# Swaps in a minibinder against a Gardnerella endonuclease

The binder covers a mostly helical surface of a Gardnerella endonuclease, where leucines and tryptophans form a nonpolar patch bordered by acidic and other polar side chains.

Target sequence: MIAGLGHDIVNVSQFAEQMSVSNGWRALFSTRELRQCSIIAKCKHDNEAIHIAARWAGKESVIKAWCEALGAFEAKYPYTLDNTPWNQIEILSDSHGCPSIHLSSEVKEKLVESLKLQSYENVKWHISLSHDGDVKSDCALASVVVILEIL

Starting 70-residue minibinder: MRVTEADIDAFEELFPDEFKSSFRRLRRMVRSGASPGDIRFYIYLIIRYAAIRYSRDRRLNARVFRRLSQ

This is the structural model for those sequences.
Amino acid sequence: MIAGLGHDIVNVSQFAEQMSVSNGWRALFSTRELRQCSIIAKCKHDNEAIHIAARWAGKESVIKAWCEALGAFEAKYPYTLDNTPWNQIEILSDSHGCPSIHLSSEVKEKLVESLKLQSYENVKWHISLSHDGDVKSDCALASVVVILEIL
Amino acid sequence: MRVTEADIDAFEELFPDEFKSSFRRLRRMVRSGASPGDIRFYIYLIIRYAAIRYSRDRRLNARVFRRLSQ
Repeated sequence: MIAGLGHDIVNVSQFAEQMSVSNGWRALFSTRELRQCSIIAKCKHDNEAIHIAARWAGKESVIKAWCEALGAFEAKYPYTLDNTPWNQIEILSDSHGCPSIHLSSEVKEKLVESLKLQSYENVKWHISLSHDGDVKSDCALASVVVILEIL
Repeated sequence: MRVTEADIDAFEELFPDEFKSSFRRLRRMVRSGASPGDIRFYIYLIIRYAAIRYSRDRRLNARVFRRLSQ
């Protein structure tokens, strides 16, 4: 059963501007997320801000899919802005370069509890990620779609 | 551009009660002299988080957009 769908668009140039005026954005990501973004940018000869913004859009999409699923059960979303463990909701590339969602055991437990599931065993995530445009032109966008499936 | 506590009070009225702790943190940042960039970034997070949590609340989005255009 598709329990939730989340779609999010991030203006990459706007996100890059935030990155330039503050270091606070680093806390939104795990060390391995940022390392992958740096490696991908070097391989593609583009700006790592594109890849970082895409992971941010991915995290936002995960929450949107989660919140849609909660609406069916009148259940409460367990986090606020300040206590959301953003760096534990990881958007990583696998060995084939495909994006995948990795949650910590703490976040998995909150998901299972909030949706009143018996275990995480039946939870499956689907993710598709695209970006286009040039950061210099203020037209760069990252778009991510996330499906929360409960088997 | 300097964000005042009166600006924060007016801005907070646009948001659900869930954001009270976030606005308390924003006030602490202003009082403690956090950099303009750090304050701007946290405001960005408040806006993005509200949009993703309340993506179907057209009135909330309209209220927030109207405030930002001022």

Binder helix 3 lies across target Leu28, Trp56 and Leu81, while helix 2 sits beside target Asp82. Nothing here is measured: all structures and effects on binding are predictions. Each mutant is made from the best design so far, called the template, and compared with it.

## 1. S21Q+L45F

Binder Ser21 grazes target Asp82, and Leu45 rests against target Leu28, Trp56 and Leu81. In this mutant, interaction with the target is predicted to be disfavoured.

Gln21 stays marginal. Phe45 additionally reaches target Trp86, but binder Tyr42 loses target Leu81, so the larger ring may disturb the packing beside it.

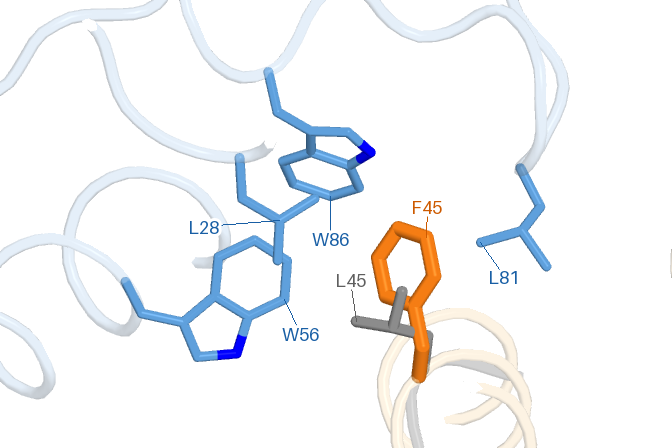
L45F, with the old side chain gray, the new one orange, and target Leu28, Trp56, Leu81 and Trp86 blue. Each close-up shows one of several predicted models, with close polar atoms joined by dashes; some don't hold up in repeat predictions, and the text doesn't count them.

## 2. L45Y+Y49F

Binder Leu45 occupies the nonpolar patch, while Tyr49 hydrogen-bonds to the backbone of target Tyr79 and touches Thr80, Leu81 and Trp86. The mutant is expected to bind far more loosely than the template.

Tyr45 hydrogen-bonds to target Trp86 and the Leu81 backbone but leaves Leu28. Phe49 keeps its ring contacts yet lacks the hydroxyl for the backbone bond. Either swap could be costly.

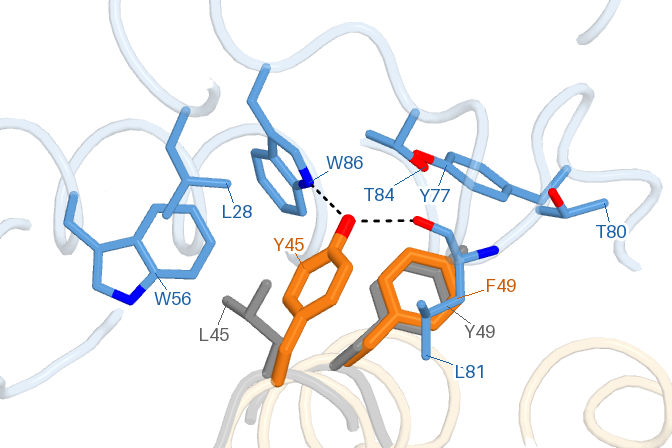
L45Y+Y49F among target Leu28, Trp56, Tyr77, Leu81 and Trp86.

## 3. E18R+R48H

Binder Glu18 skims target Tyr79 and Thr80. Binder Arg48 forms salt bridges with target Asp8 and Glu60 and hydrogen-bonds to the Ile9 backbone. With these swaps, predicted affinity falls.

His48 manages only a hydrogen bond to target Glu60, probably being too short and too weakly charged to replace arginine. New salt bridges from binder Arg18 and Arg53 to target Glu74 do not compensate.

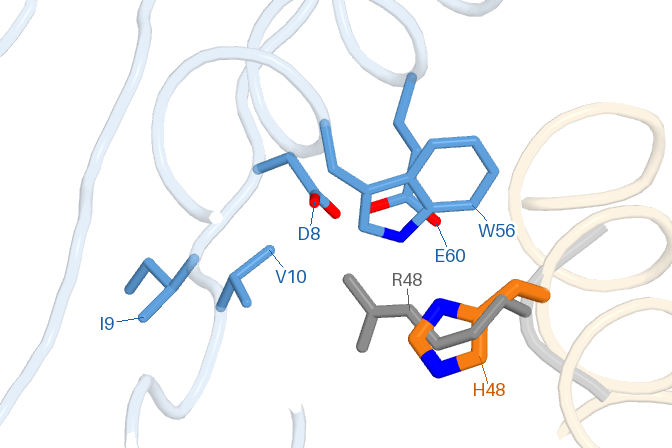
R48H beside target Asp8, Ile9 and Glu60.

## 4. F41L+Y42N

Binder Phe41 nestles among target Gln18, Ser22, Gly24, Trp25 and Leu28. Its neighbour Tyr42 touches target Leu81 and hydrogen-bonds to Asp82. Under this pair, the modelled interaction is less favourable.

Leu41 misses target Ser22 and Leu28, and Asn42 makes no lasting contact. The smaller side chains likely cover too little surface, despite new hydrogen bonds elsewhere.

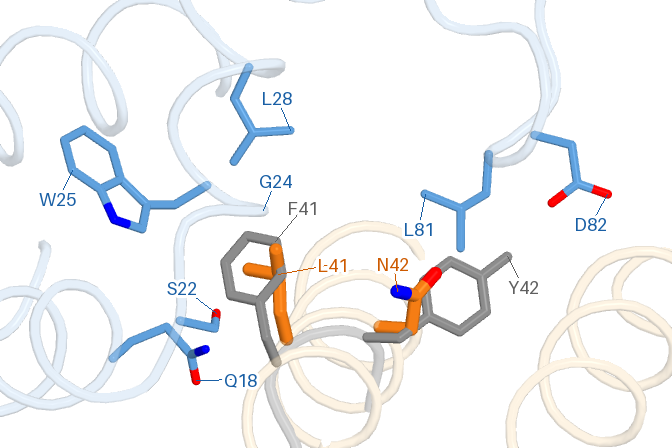
F41L+Y42N with target Gln18, Trp25, Leu28, Leu81 and Asp82.

## 5. S22R+G37R

Binder Ser22 hydrogen-bonds to target Asp82, and binder Gly37 brushes target Val21 and Ser22. Binding is predicted to be much looser than the template's.

The mutant cannot be placed reliably on the target. Both swaps put long side chains where small ones approach the surface, so crowding is plausible.

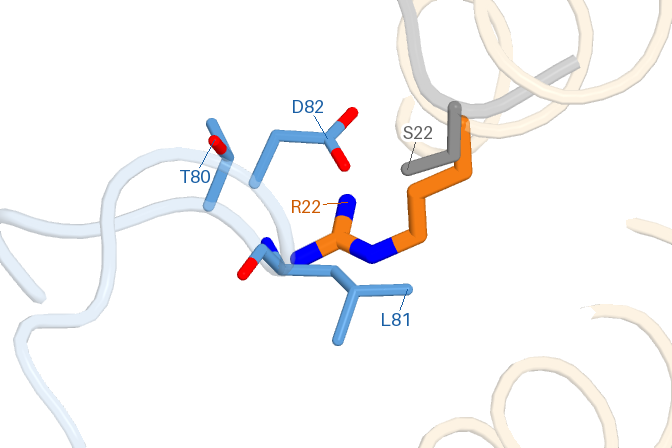
S22R laid onto the template's pose, near target Thr80, Leu81 and Asp82.

## 6. Y49I+R56V

Binder Tyr49 bonds to the backbone of target Tyr79, and Arg56, in a binder loop, pairs with target Glu68. Through these swaps, computed affinity drops sharply.

Ile49 retains target Leu81 and Trp86 but loses Thr80 and the backbone bond. Val56 exchanges the salt bridge for contact with target Cys67. The lost polar links may both matter.

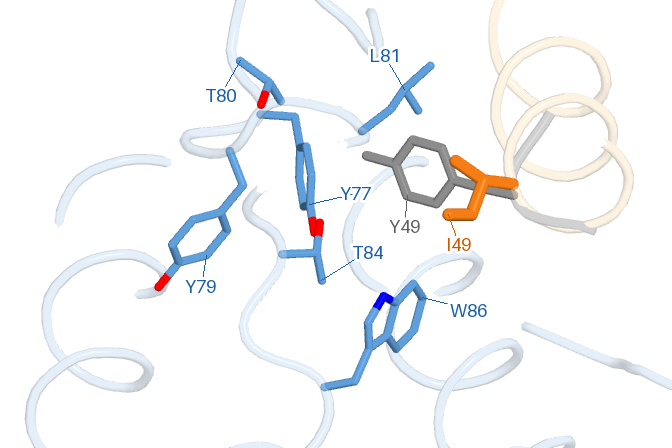
Y49I with target Tyr79, Thr80, Leu81 and Trp86.

## 7. K20R+F41D+Y49F

Binder Lys20 has no regular partner, Phe41 lies against target Trp25 and Leu28, and Tyr49 bonds to target Tyr79. Interaction is predicted to be strongly disfavoured in this mutant.

No dependable bound arrangement emerges. Burying aspartate's charge in a ring's place is a likely penalty, and the missing hydroxyl at position 49 may add to it.

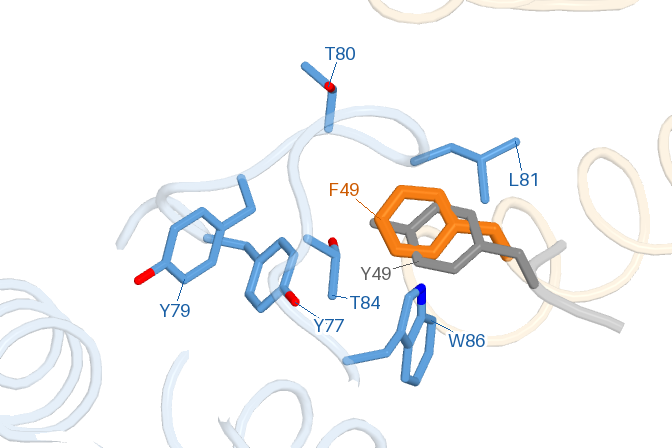
Y49F near target Tyr77, Tyr79, Leu81 and Trp86.

## 8. I52V+S55P

Binder Ile52 leans on target Glu60, Ile63 and Lys64, while Ser55, in the following loop, just reaches target Lys64. The mutant is expected to bind more tightly, and it becomes the template.

Val52 keeps the same partners and Pro55 has none, so the contacts do not explain the gain. Proline might stiffen the loop.

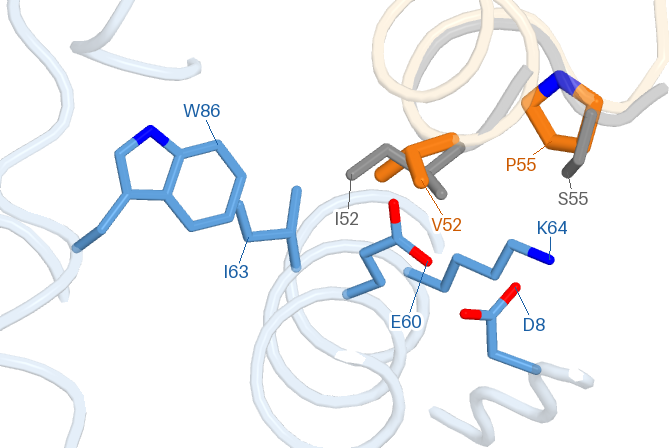
I52V+S55P beside target Glu60, Ile63 and Lys64.

## 9. L45T+I46H+A51V

Binder Leu45 and Ile46 both touch target Leu81, and Ala51 lies at the fringe of target Lys64. With the binder so modified, predicted affinity falls steeply.

Its position on the target becomes uncertain. Threonine and histidine are probably too polar for this patch, although Val51 cannot be cleared of blame.

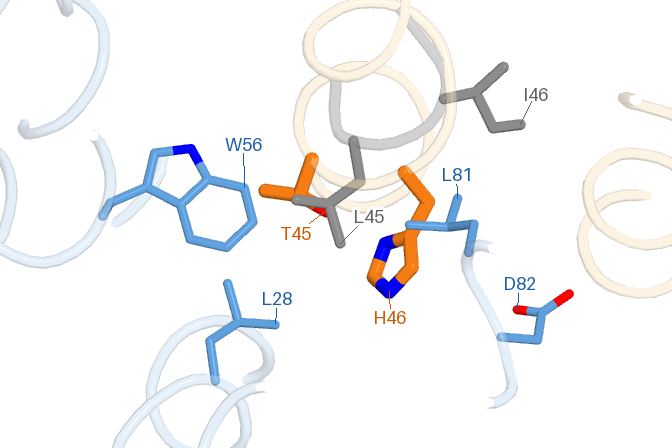
L45T+I46H laid onto the template's pose, with target Leu28, Trp56, Leu81 and Asp82.

## 10. R25E+Y44H+A51V

Binder Arg25 forms a salt bridge with target Asp82, Tyr44 covers target Gln14, Phe15 and Gln18, and Ala51 grazes target Lys64. Under these swaps, the modelled interaction is heavily disfavoured.

Glu25 and Val51 have no stable partners, and His44 offers only a hydrogen bond to target Gln18. Binder Asp38 and Tyr42 also lose their hydrogen bonds. Repulsion from target Asp82 and reduced aromatic packing are both plausible causes.

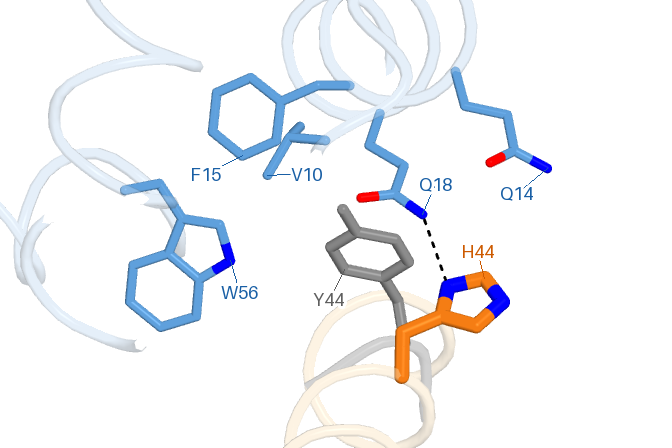
Y44H with target Gln14, Phe15 and Gln18.

## 11. F41N+L45A

Binder Phe41 and Leu45, a helical turn apart, together span target Trp25, Leu28, Trp56 and Leu81. The prediction is far looser binding than the template's.

Asn41 retains only target Gln18, and Ala45 only target Leu81, while binder Tyr44 loses target Phe15 and Gln18. The nonpolar centre of the interface appears underfilled.

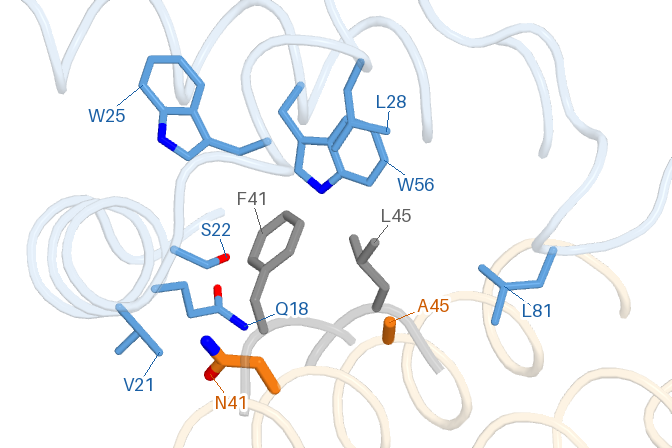
F41N+L45A facing target Gln18, Trp25, Leu28, Trp56 and Leu81.

## 12. R25K+R58E+N61F

Binder Arg25 pairs with target Asp82, whereas Arg58 and Asn61, on binder helix 4, make no persistent target contact. Through these swaps, predicted affinity rises, and the mutant becomes the template.

Lys25 preserves the salt bridge, and Glu58 and Phe61 remain off the interface. The contacts offer no explanation, and no single swap can take the credit.

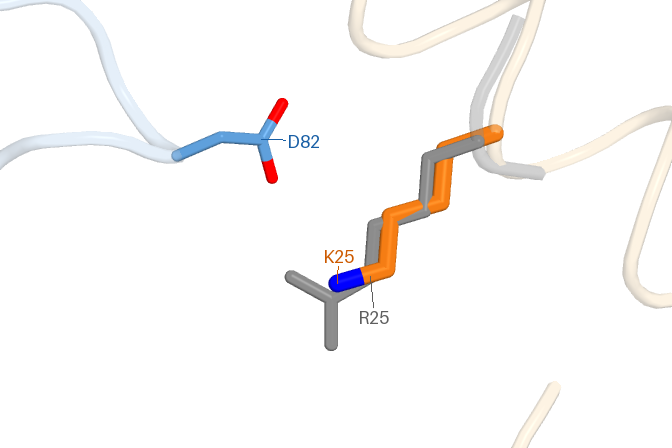
R25K opposite target Asp82.

## 13. Y42F+L45R+R48N

Binder Tyr42 bonds to target Asp82, Leu45 touches target Trp56 and Leu81, and Arg48 bridges target Asp8 and Glu60. In this mutant, interaction is computed to be much less favourable.

There is no trustworthy model of the complex. The swaps remove positive charge from an acidic site and add it at a nonpolar one, probably a mismatch in both places.

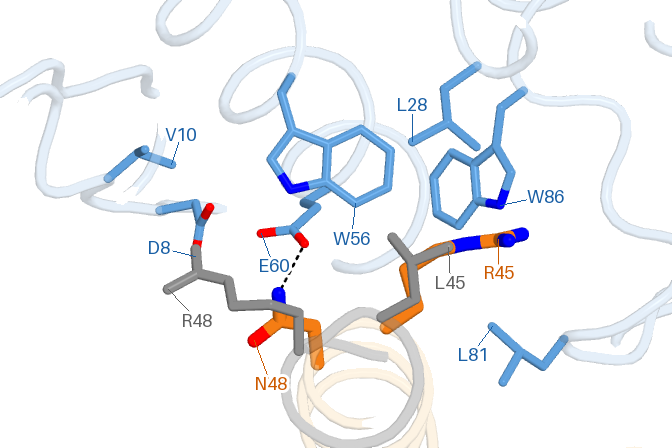
L45R+R48N with target Asp8, Trp56, Glu60 and Leu81.

## 14. S21N+F41A+R53N

Binder Ser21 skims target Asp82, Phe41 fills the site by target Trp25, and Arg53 lies along target Cys67 and Tyr77. The mutant is expected to be a far weaker binder than the template.

Its placement is unresolved. Removing the Phe41 ring is a likely cause, in line with earlier mutants, though the other swaps may contribute.

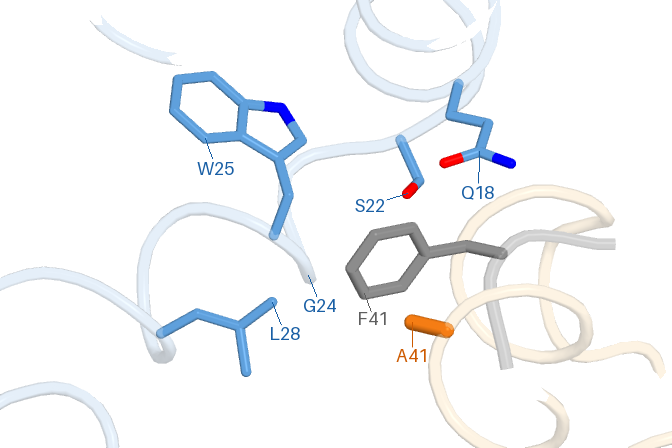
F41A among target Gln18, Ser22, Gly24, Trp25 and Leu28.

## 15. E13R+K25R+A51G

Binder Glu13 and Ala51 lack steady partners in this template, and Lys25 pairs with target Asp82. With these swaps, predicted affinity holds about level, and the template is kept.

Arg25 makes the same salt bridge, Arg13 stays off the target, and Gly51 only brushes target Lys64. Either positive side chain seems to serve at position 25.

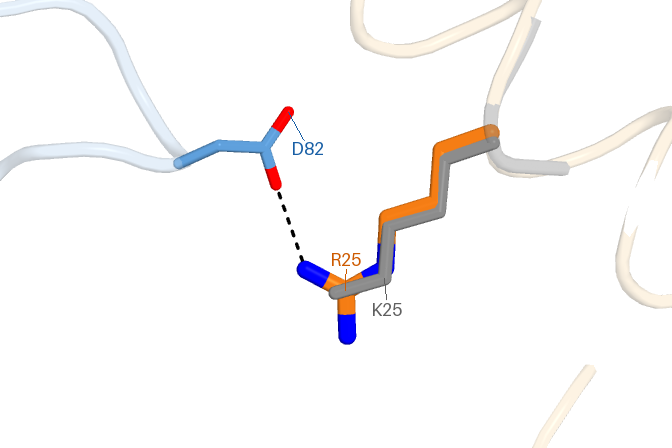
K25R opposite target Asp82.

## 16. S22R+V52S

Binder Ser22 hydrogen-bonds to target Asp82, and Val52 sits against target Glu60, Ile63 and Lys64. Under this pair, interaction is predicted to be strongly disfavoured.

As in the earlier S22R mutant, no reliable pose is found. Arginine may not fit there, and serine at position 52 would offer less nonpolar surface.

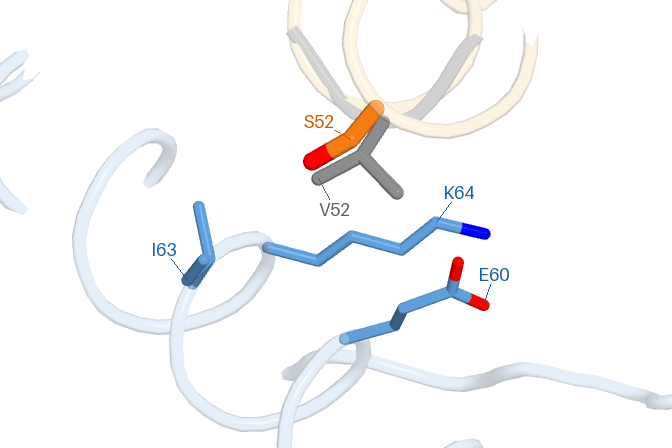
V52S laid onto the template's pose, beside target Glu60, Ile63 and Lys64.

## 17. D38L+Y42Q+L45F

Binder Asp38 hydrogen-bonds to target Ser22, Tyr42 engages target Leu81 and Asp82, and Leu45 meets target Trp56 and Leu81. Modelled binding is much looser than the template's.

Leu38 cannot make the hydrogen bond, and Gln42 disengages. Phe45 adds target Leu28 and Trp86, but its wider reach apparently fails to offset those losses.

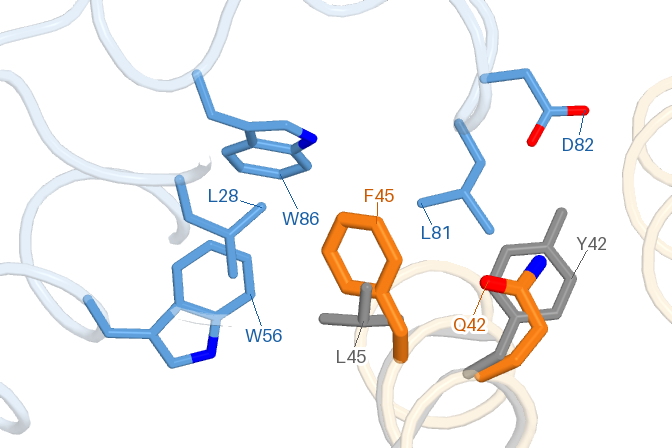
Y42Q+L45F with target Leu28, Trp56, Leu81, Asp82 and Trp86.

## 18. R40Y+F41Y+R48H

Binder Arg40 pairs with target Glu17, Phe41 rests by target Trp25 and Leu28, and Arg48 bridges target Asp8 and Glu60. Through these swaps, predicted affinity falls greatly.

The complex is too uncertain to assign contacts. Losing both arginines probably leaves the acidic border unmatched, and the hydroxyl of Tyr41 may fit poorly.

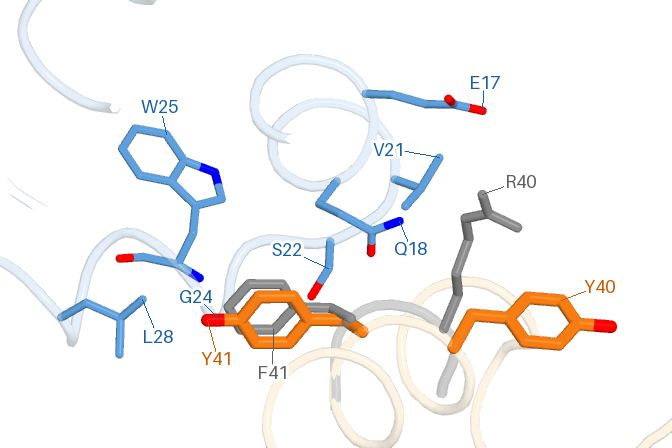
R40Y+F41Y near target Glu17, Gln18, Trp25 and Leu28.

## The best design and what the target wants

The best design carries R25K+I52V+S55P+R58E+N61F, from mutants 8 and 12. It is predicted to bind better than the start, with a confidently modelled interface.

Final sequence: MRVTEADIDAFEELFPDEFKSSFRKLRRMVRSGASPGDIRFYIYLIIRYAAVRYPRDERLFARVFRRLSQ

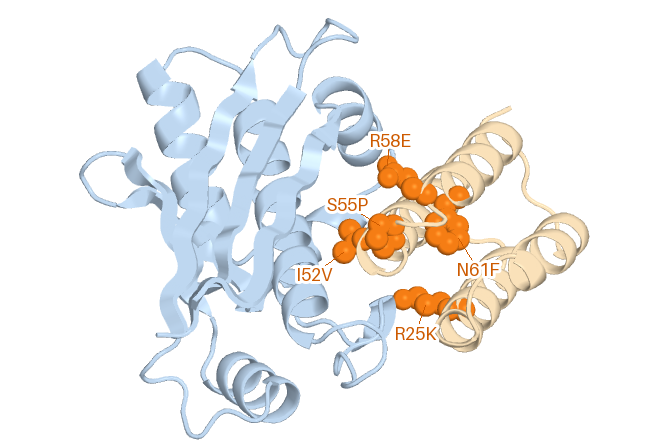
The final complex, with the target pale blue, the binder pale orange and the side chains that differ from the start as orange spheres.

Both gains combine a conservative interface swap with changes outside the steady contacts. Because every mutant carries several swaps, preferences at single positions remain inferences.

The predictions favour a nonpolar face on binder helix 3: phenylalanine at 41 against target Trp25 and Leu28, leucine at 45 and isoleucine at 46 over target Leu81, and valine or isoleucine at 52 by target Ile63. Tyrosines suit binder positions 42, 44 and 49, where the rings supply packing and those at 42 and 49 also bond to target Asp82 and the Tyr79 backbone, respectively.

Around that face, they favour partners for the target's acids: binder Arg48 for Asp8 and Glu60, binder Arg40 for Glu17, and lysine or arginine at 25, with a small serine at 22, for Asp82. They argue against smaller or more polar residues at binder positions 41 and 45, aromatic rings at 45, arginine at 22 or 37, and removing the positive charges that face the acidic border.